# Binder mutations at the PhoE interface

The target was the broad specificity phosphatase PhoE from Pseudonocardiaceae.

Target sequence: MRLHLLAHAATTASRHARFPADEPLDDGGRRAASALAGVLAPPELLWCGPTRRCRETAELALPGRPVDGDAPAEPDPGAWVGRAPDDLAVEDPATLQAWLTDPDAAPPRGESLGALLGRVGAWMDALPRTDRAVVLAVVDPPVVRAAVAHALGAGPPGAWRVDVAPLSRCVLTGGDGRWNLRLG

Starting minibinder: SEEDRREARRIQRYLISEGILRPVDIELSVGGKRLSMFYLTDKPPTPEQRRLIQRLLEARRRVAAE

Co-folded model of the target and the binder:
């Protein structure tokens, strides 16, 4: 199987370093996603995360292409919705420190990095290993980070080292719990 | 701007050296930009240091908006 992970296009939240609510794409993000139309090779299966930004990215990048299934959601930001990490660093430093250093720590009423890794990894490992299946999944950047860390066996510290830009594409090959990151 | 980046780095280093901020060995990737992470310590800042914290946050917001 070839799993292509496409990060959603830019929103206001991504441009201002804030934990997202359910913001739509901004104008630049919409133009950039639309520029992929007719350029992306059509996948055999199109999966999409539940956020408005993922759905809009998929529609613009692959216009008229029905979504065949669900991709994993981003981690629940809980009480941190709309907050900038810098503001939290001053206003609630102990909670931010815990979240950055303990994979089981979560934003208040939110989801930890450890929980995200567990459910993204389980989703990946449930996918069958086939030589020819090409799946495109439109997802949020934290899902890409979790997927790469899972594929490499890197754990939570590895997830922090994966940088994901808007509309970046990551290719994982494998299935049945065995995954390779493909470059190039 | 590069001026904002230089200002942010300068203030951040000063506040770390004074024990007001603690750096974290993690960089967040936000909008394709790396954001160095820190948090406020328990040491009470002076009034001047409180103004510098606000200037740091403002400079970093301007950098993030680029």
């Amino acid at each position: 199987m070839r799993l292509h992970l496409l990060a959603h296009a830019a929103t206001t939240a991504s441009r201002h370093a804030r934990f997202p609510a359910d913001e739509p794409l901004d104008d630049g993000g919409r133009r950039a996603a639309s520029a992929l139309a007719g350029v992306l090779a059509p996948p055999e299966l199109l999966w999409c995360g539940p956020t408005r930004r993922c759905r809009e990215t998929a529609e613009l990048a692959l216009p008229g292409r029905p979504v065949d299934g669900d991709a994993p959601a981003e981690p629940d930001p809980g009480a941190w919705v709309g907050r900038a990490p810098d503001d939290l660093a001053v206003e609630d430093p102990a909670t931010l420190q815990a979240w950055l250093t303990d994979p089981d720590a979560a934003p208040p009423r939110g989801e930890s990095l450890g929980a995200l890794l567990g459910r993204v990894g389980a989703w990946m490992d449930a996918l069958p290993r086939t030589d020819r299946a090409v799946v495109l999944a439109v997802v949020d950047p934290p899902v890409v980070r979790a997927a790469v860390a899972h594929a490499l066996g890197a754990g939570p510290p590895g997830a922090w080292r994966v940088d994901v830009a808007p509309l970046s594409r990551c290719v994982l090959t494998g299935g049945d719990g065995r995954w390779n990151l493909r470059l190039g | 701007s590069e001026e904002d980046r230089r200002e942010a780095r300068r203030i951040q280093r000063y506040l770390i050296s004074e024990g007001i901020l603690r750096p974290v060995d993690i960089e967040l990737s936000v909008g394709g930009k790396r954001l160095s992470m820190f948090y406020l310590t328990d040491k009470p800042p002076t009034p001047e240091q409180r103004r510098l914290i606000q200037r740091l946050l403002e400079a970093r917001r301007r950098v993030a908006a680029e």

All structures and binding effects below are computed predictions, and only experiments could confirm them.

## The fourth strand and its surroundings

Trial 1, p.Tyr39Leu, made the modelled interaction stronger. On the binder's fourth strand, Tyr39 had rested against target Ala89, Pro93 and Gln97, hydrogen bonding to the last. Leucine kept those neighbours and also reached target Leu96, while binder Arg22 took up a hydrogen bond to Gln97. A branched aliphatic side chain probably fitted this largely nonpolar patch better than a phenol ring. The variant became the parent sequence, the basis for subsequent mutations and comparisons.

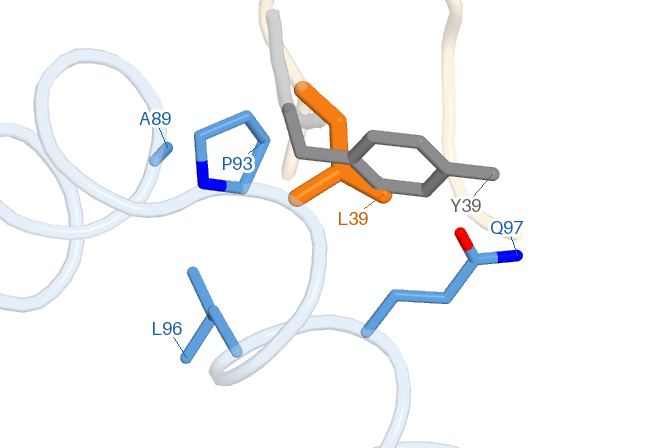
The p.Tyr39Leu site, with the old side chain in gray, the new one in orange, and target Ala89, Pro93, Leu96 and Gln97 in blue. Throughout, dashed lines are the polar contacts of just the one model drawn; the text follows the consensus of the predictions, so the two can differ.

Trial 2, p.Arg22Gln/p.Leu39Arg/p.Ala64Tyr, was expected to reduce affinity sharply and was dropped. Binder Arg39 lost touch with target Ala89 and Leu96, and Gln22, on the first strand, did not maintain the hydrogen bond to target Gln97. New hydrogen bonds, including one from binder Tyr64 to target Asp86, did not compensate. Placing a charge at the nonpolar patch was a plausible cause, though it was not tested alone.

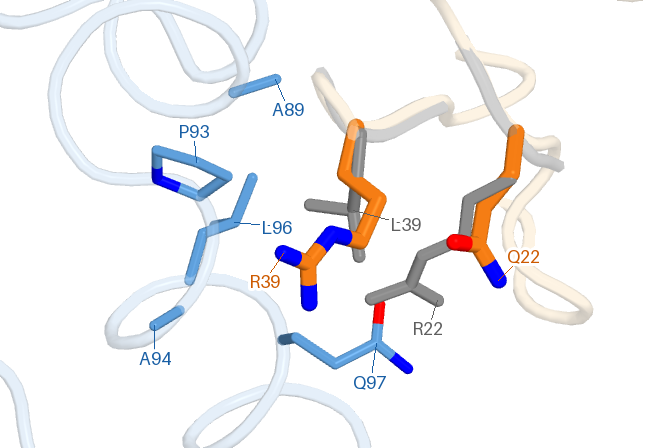
Mutations p.Leu39Arg and p.Arg22Gln beside target Ala89, Pro93, Leu96 and Gln97.

With p.Leu40Pro/p.Arg60Glu/p.Ala65Thr in trial 3, the modelled interaction became far weaker. The variant could not be placed reliably on the target and was discarded. In the parent sequence, Leu40 made a backbone hydrogen bond with target Ala89, and Arg60, on the second helix, formed a salt bridge with target Asp86. Proline has no amide hydrogen to donate and glutamate repels aspartate, so both links may have suffered.

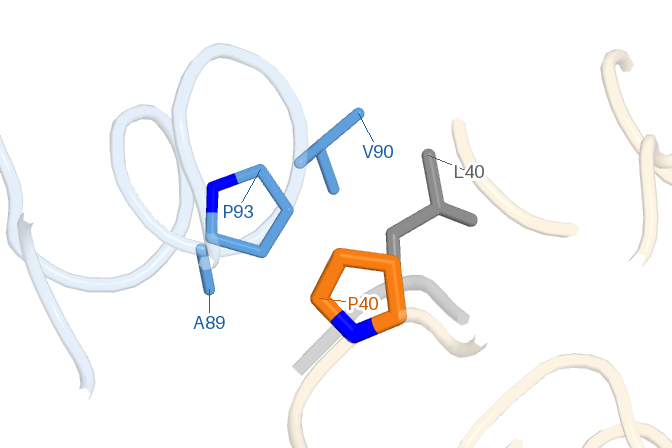
Mutation p.Leu40Pro laid onto the parent sequence's pose, near target Ala89, Val90 and Pro93.

Trial 4 introduced p.Ser29Asp/p.Met37Arg/p.Leu40Ala, which lowered predicted affinity and was not kept. Binder Asp29 and Arg37 formed salt bridges with target Arg145 and Asp86, respectively, and Ala40 preserved the backbone bond. However, the hydrogen bond from Ser29 to the backbone of target Val164 disappeared, as did the packing of binder Met37 and Leu35 against target Pro85. Charged groups are costly to pull out of water, so the new pairs may not have repaid the lost contacts.

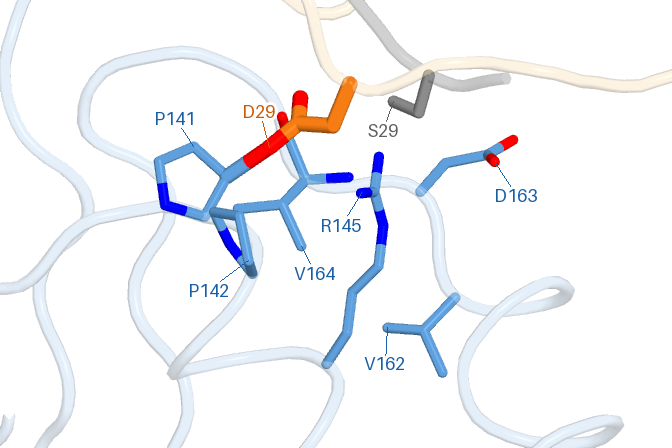
Mutation p.Ser29Asp with target Arg145, Asp163 and Val164.

In trial 5, p.Leu39Ala greatly weakened the modelled interaction, so leucine stayed. The methyl group reached only target Pro93, leaving Ala89, Leu96 and Gln97 behind. Together with trial 1, this single mutation suggested that the patch needed a side chain long enough to cover it, with shape mattering as well as size.

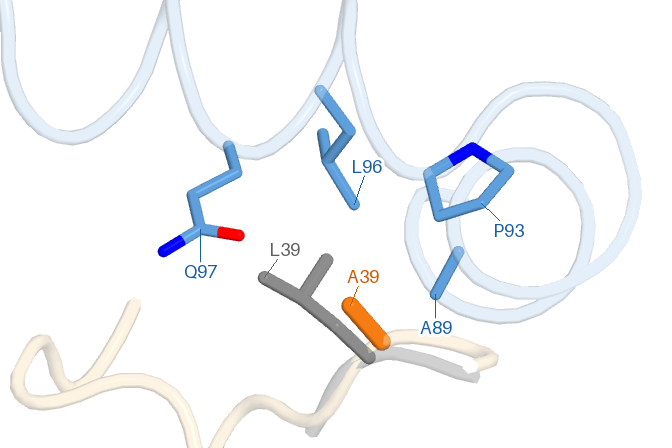
Mutation p.Leu39Ala facing target Ala89, Pro93, Leu96 and Gln97.

A large loss of affinity was predicted for trial 6, p.Gly31Leu/p.Leu39Lys/p.Leu40Tyr, and the parent sequence stood. No trustworthy complex emerged from which to read new contacts. Lysine may have been a poor match for the patch that binder Leu39 had covered. Extra bulk at position 40, or at the loop glycine that had grazed target Ser14 and Pro166, could also have contributed.

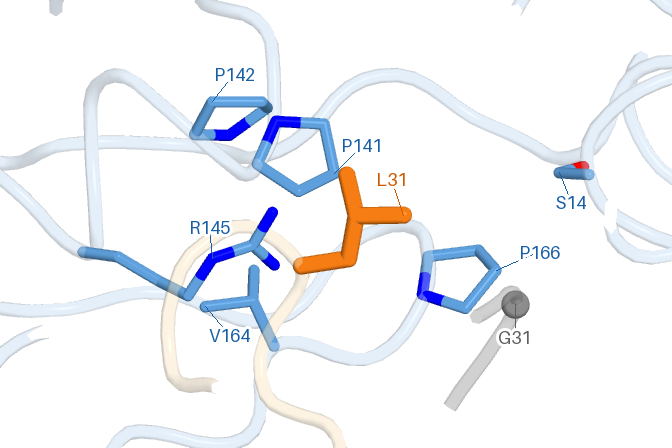
Mutation p.Gly31Leu superimposed on the parent sequence's pose, near target Ser14, Val164 and Pro166.

## The second and third strands

Trial 7, p.Arg34Lys, left predicted affinity essentially unchanged. On the binder's third strand, lysine reproduced arginine's packing and salt bridge with target Asp163, suggesting that either positive side chain could serve. Arg34 was retained.

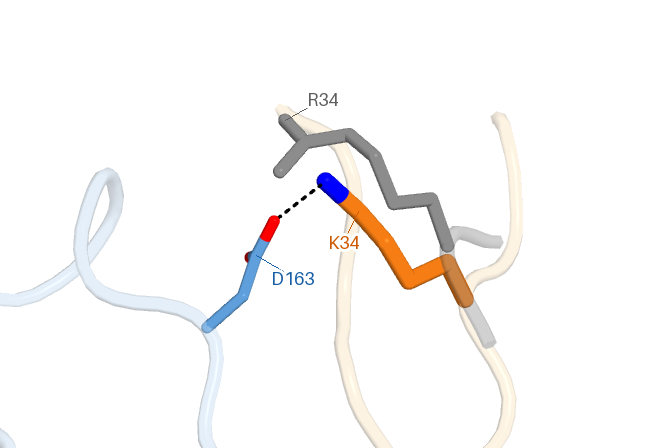
Mutation p.Arg34Lys opposite target Asp163.

Trial 8, p.Glu27Asp/p.Ser29Val/p.Val30Met, was expected to enhance affinity, and all three second-strand mutations entered the parent sequence. Binder Val30 had touched target Ser14 and Ala17, whereas the longer, flexible methionine spanned Ala17, Arg18 and Pro85. Binder Val29 stayed against target Asp163 without serine's hydrogen bond, and Asp27 made no lasting contact. Methionine's reach offered a reasonable explanation, but its contribution was not isolated.

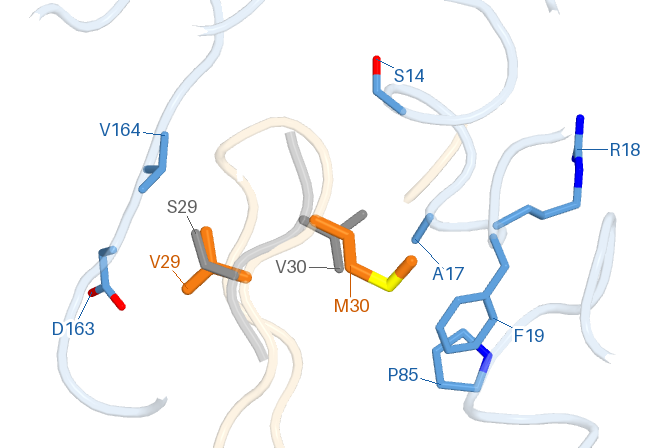
Mutations p.Val30Met and p.Ser29Val among target Ala17, Arg18, Phe19, Pro85 and Asp163.

The modelled interaction grew much weaker in trial 9, p.Met30Phe/p.Gly32Tyr/p.Ala65Leu, which was set aside. The binding geometry was too uncertain to explain the loss. A rigid ring may not have fitted where binder Met30 had lain, or tyrosine may have strained the loop where Gly32 had skirted target Val164, Ala165 and Pro166.

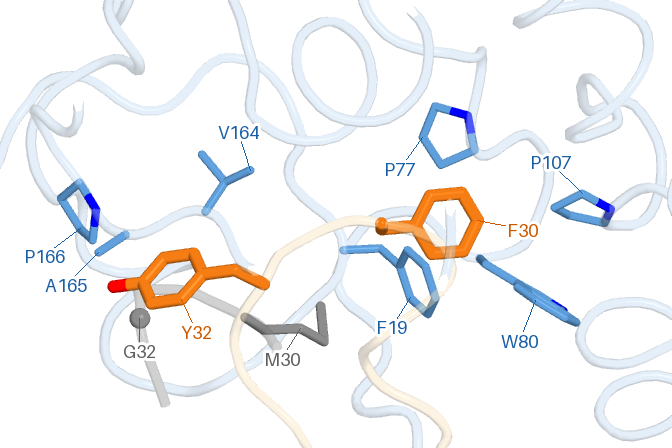
Mutations p.Met30Phe and p.Gly32Tyr overlaid on the parent sequence's pose, with target Phe19, Trp80, Val164 and Pro166.

## Contacts with the target's helical surface

Trial 10 combined p.Arg22Val/p.Leu28Ser/p.Leu39Phe and was expected to reduce affinity substantially, so none was carried forward. Binder Leu28 had nestled among target Pro85, Trp99, Leu100 and Trp160, and the small, polar serine held none of them. Binder Val22 also gave up the hydrogen bond to target Gln97. Phe39 kept leucine's partners and added target Leu100, which made lost hydrophobic packing at position 28 the likelier cause, without clearing phenylalanine.

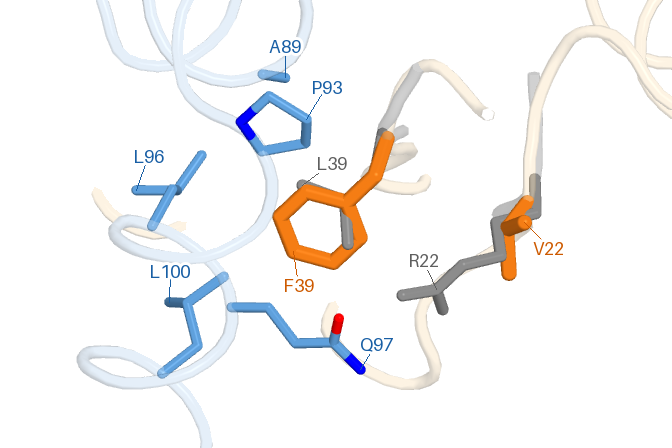
Mutations p.Leu39Phe and p.Arg22Val near target Pro93, Leu96, Gln97 and Leu100.

After p.Leu40Met in trial 11, the modelled interaction was about as strong as before, and Leu40 remained. Methionine kept the backbone bond to target Ala89 and the contact with Val90, and additionally touched Pro93. That extra reach apparently offered little.

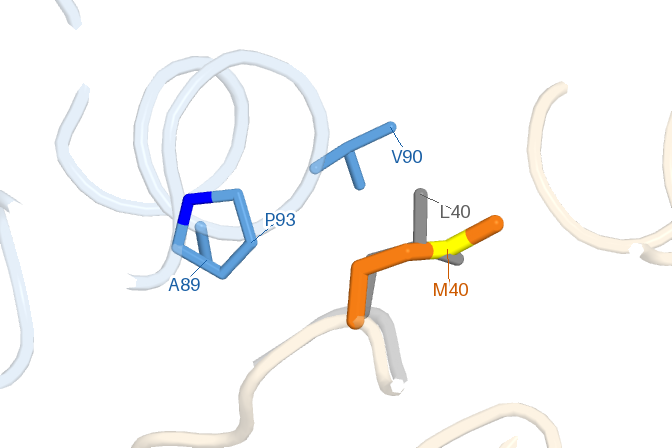
Mutation p.Leu40Met alongside target Ala89, Val90 and Pro93.

Trial 12, p.Leu57Tyr, cut predicted affinity steeply and was rejected. From the binder's second helix, tyrosine still touched target Asp86 and Val90. However, binder Phe38 lost its contacts with target Asp86 and Ala89, and Leu40 lost its backbone bond. The larger ring seemed to have pried the fourth strand away, showing how a residue can keep its own contacts while disturbing those nearby.

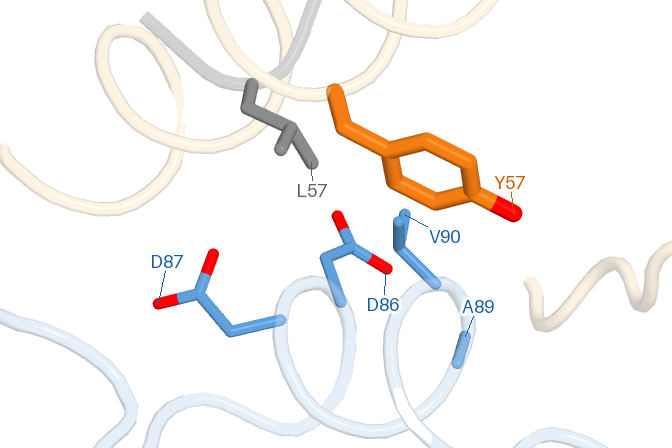
Mutation p.Leu57Tyr next to target Asp86, Asp87, Ala89 and Val90.

In trial 13, p.Arg22Trp/p.Arg34Ala/p.Leu40Ile weakened the modelled interaction and was not adopted. Replacing the binder's arginines removed the hydrogen bond to target Gln97 and the salt bridge to Asp163, while Ile40 preserved the backbone bond. Some packing against target Leu100 and Val90 also went. The lost polar links may have mattered, despite a new salt bridge between binder Asp25 and target Arg161.

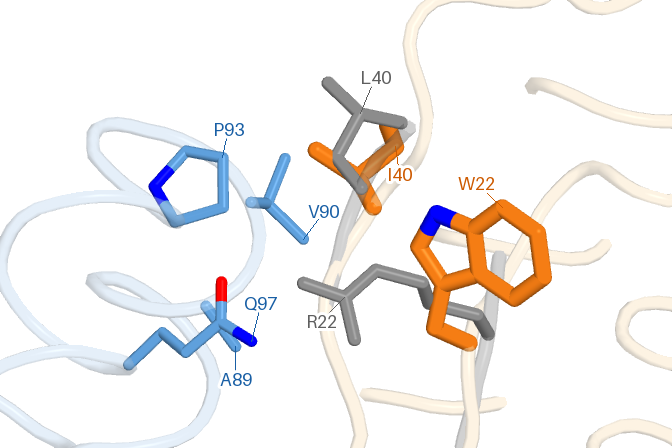
Mutations p.Leu40Ile and p.Arg22Trp with target Ala89, Val90, Pro93 and Gln97.

## The second strand and the helix tip

Trial 14, p.Asp27Glu/p.Val29Gln/p.Ala65Glu, made no appreciable difference to predicted affinity, leaving the parent sequence as it was. Binder Gln29 added hydrogen bonds to target Arg145 and the Val164 backbone, and Glu27 brushed target Trp160. At the helix tip, binder Glu65 found no steady partner and Ala64 lost contact with target His16. Gains and losses may have cancelled, or the new bonds may merely have replaced bonds to water.

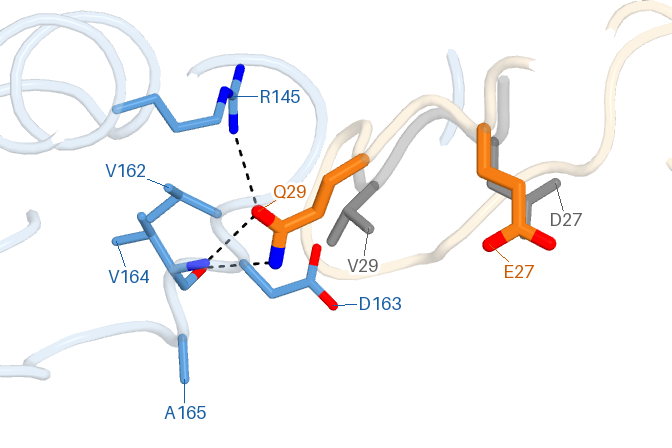
Mutations p.Val29Gln and p.Asp27Glu near target Arg145, Asp163 and Val164.

Trial 15, p.Ala64Ile, was expected to enhance affinity and was kept. Near the end of the binder's second helix, alanine had touched only target His16, whereas isoleucine covered Ala17 as well. Binder Leu35 also regained contact with target Pro85. The larger aliphatic group probably buried more surface at this edge.

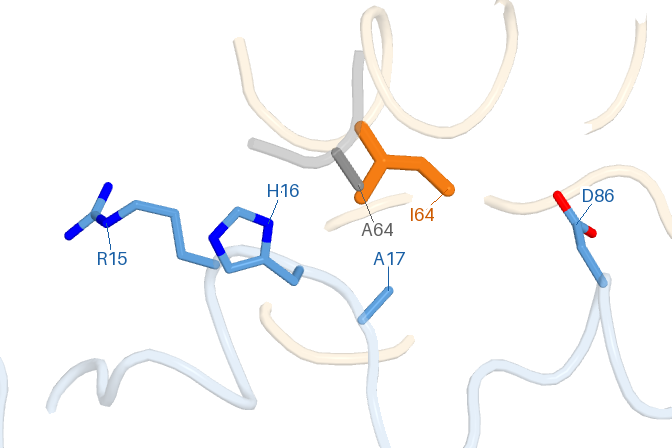
Mutation p.Ala64Ile beside target Arg15, His16, Ala17 and Asp86.

## The interface as a whole

The best design carried p.Glu27Asp/p.Ser29Val/p.Val30Met/p.Tyr39Leu/p.Ala64Ile. Its interface was predicted with confidence, and its modelled interaction was far stronger than the starting minibinder's.

Final sequence: SEEDRREARRIQRYLISEGILRPVDIDLVMGGKRLSMFLLTDKPPTPEQRRLIQRLLEARRRVIAE

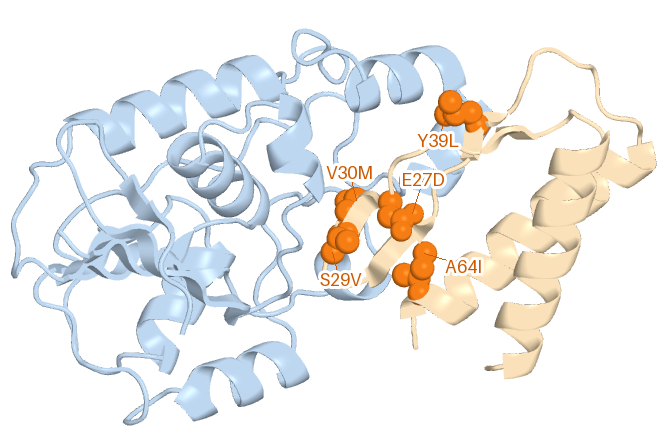
The whole final complex, with the target in pale blue, the binder in pale orange and side chains that differ from the start as orange spheres.

The predictions favored nonpolar side chains sized to their sites. Single mutations supported leucine at binder position 39, against target Ala89, Pro93 and Leu96; leucine at 57, against Asp86 and Val90; and isoleucine at 64, against His16 and Ala17. Combined mutations pointed less firmly to binder Leu28 beside target Trp99 and Trp160, and to a flexible Met30 between target Ala17 and Pro85.

Around that packing, the favored designs kept the backbone bond from binder position 40, leucine or methionine, to target Ala89. They also paired binder Arg22 with target Gln97, and positive side chains at 34, 60 and 61 with target Asp163, Asp86 and Asp87, respectively. The predictions argued against alanine or tyrosine at binder position 39 and tyrosine at 57. More tentatively, they disfavored charge at 39, serine at 28, proline at 40, an acid at 60, bulky replacements for the loop glycines, and trading nonpolar packing for extra salt bridges.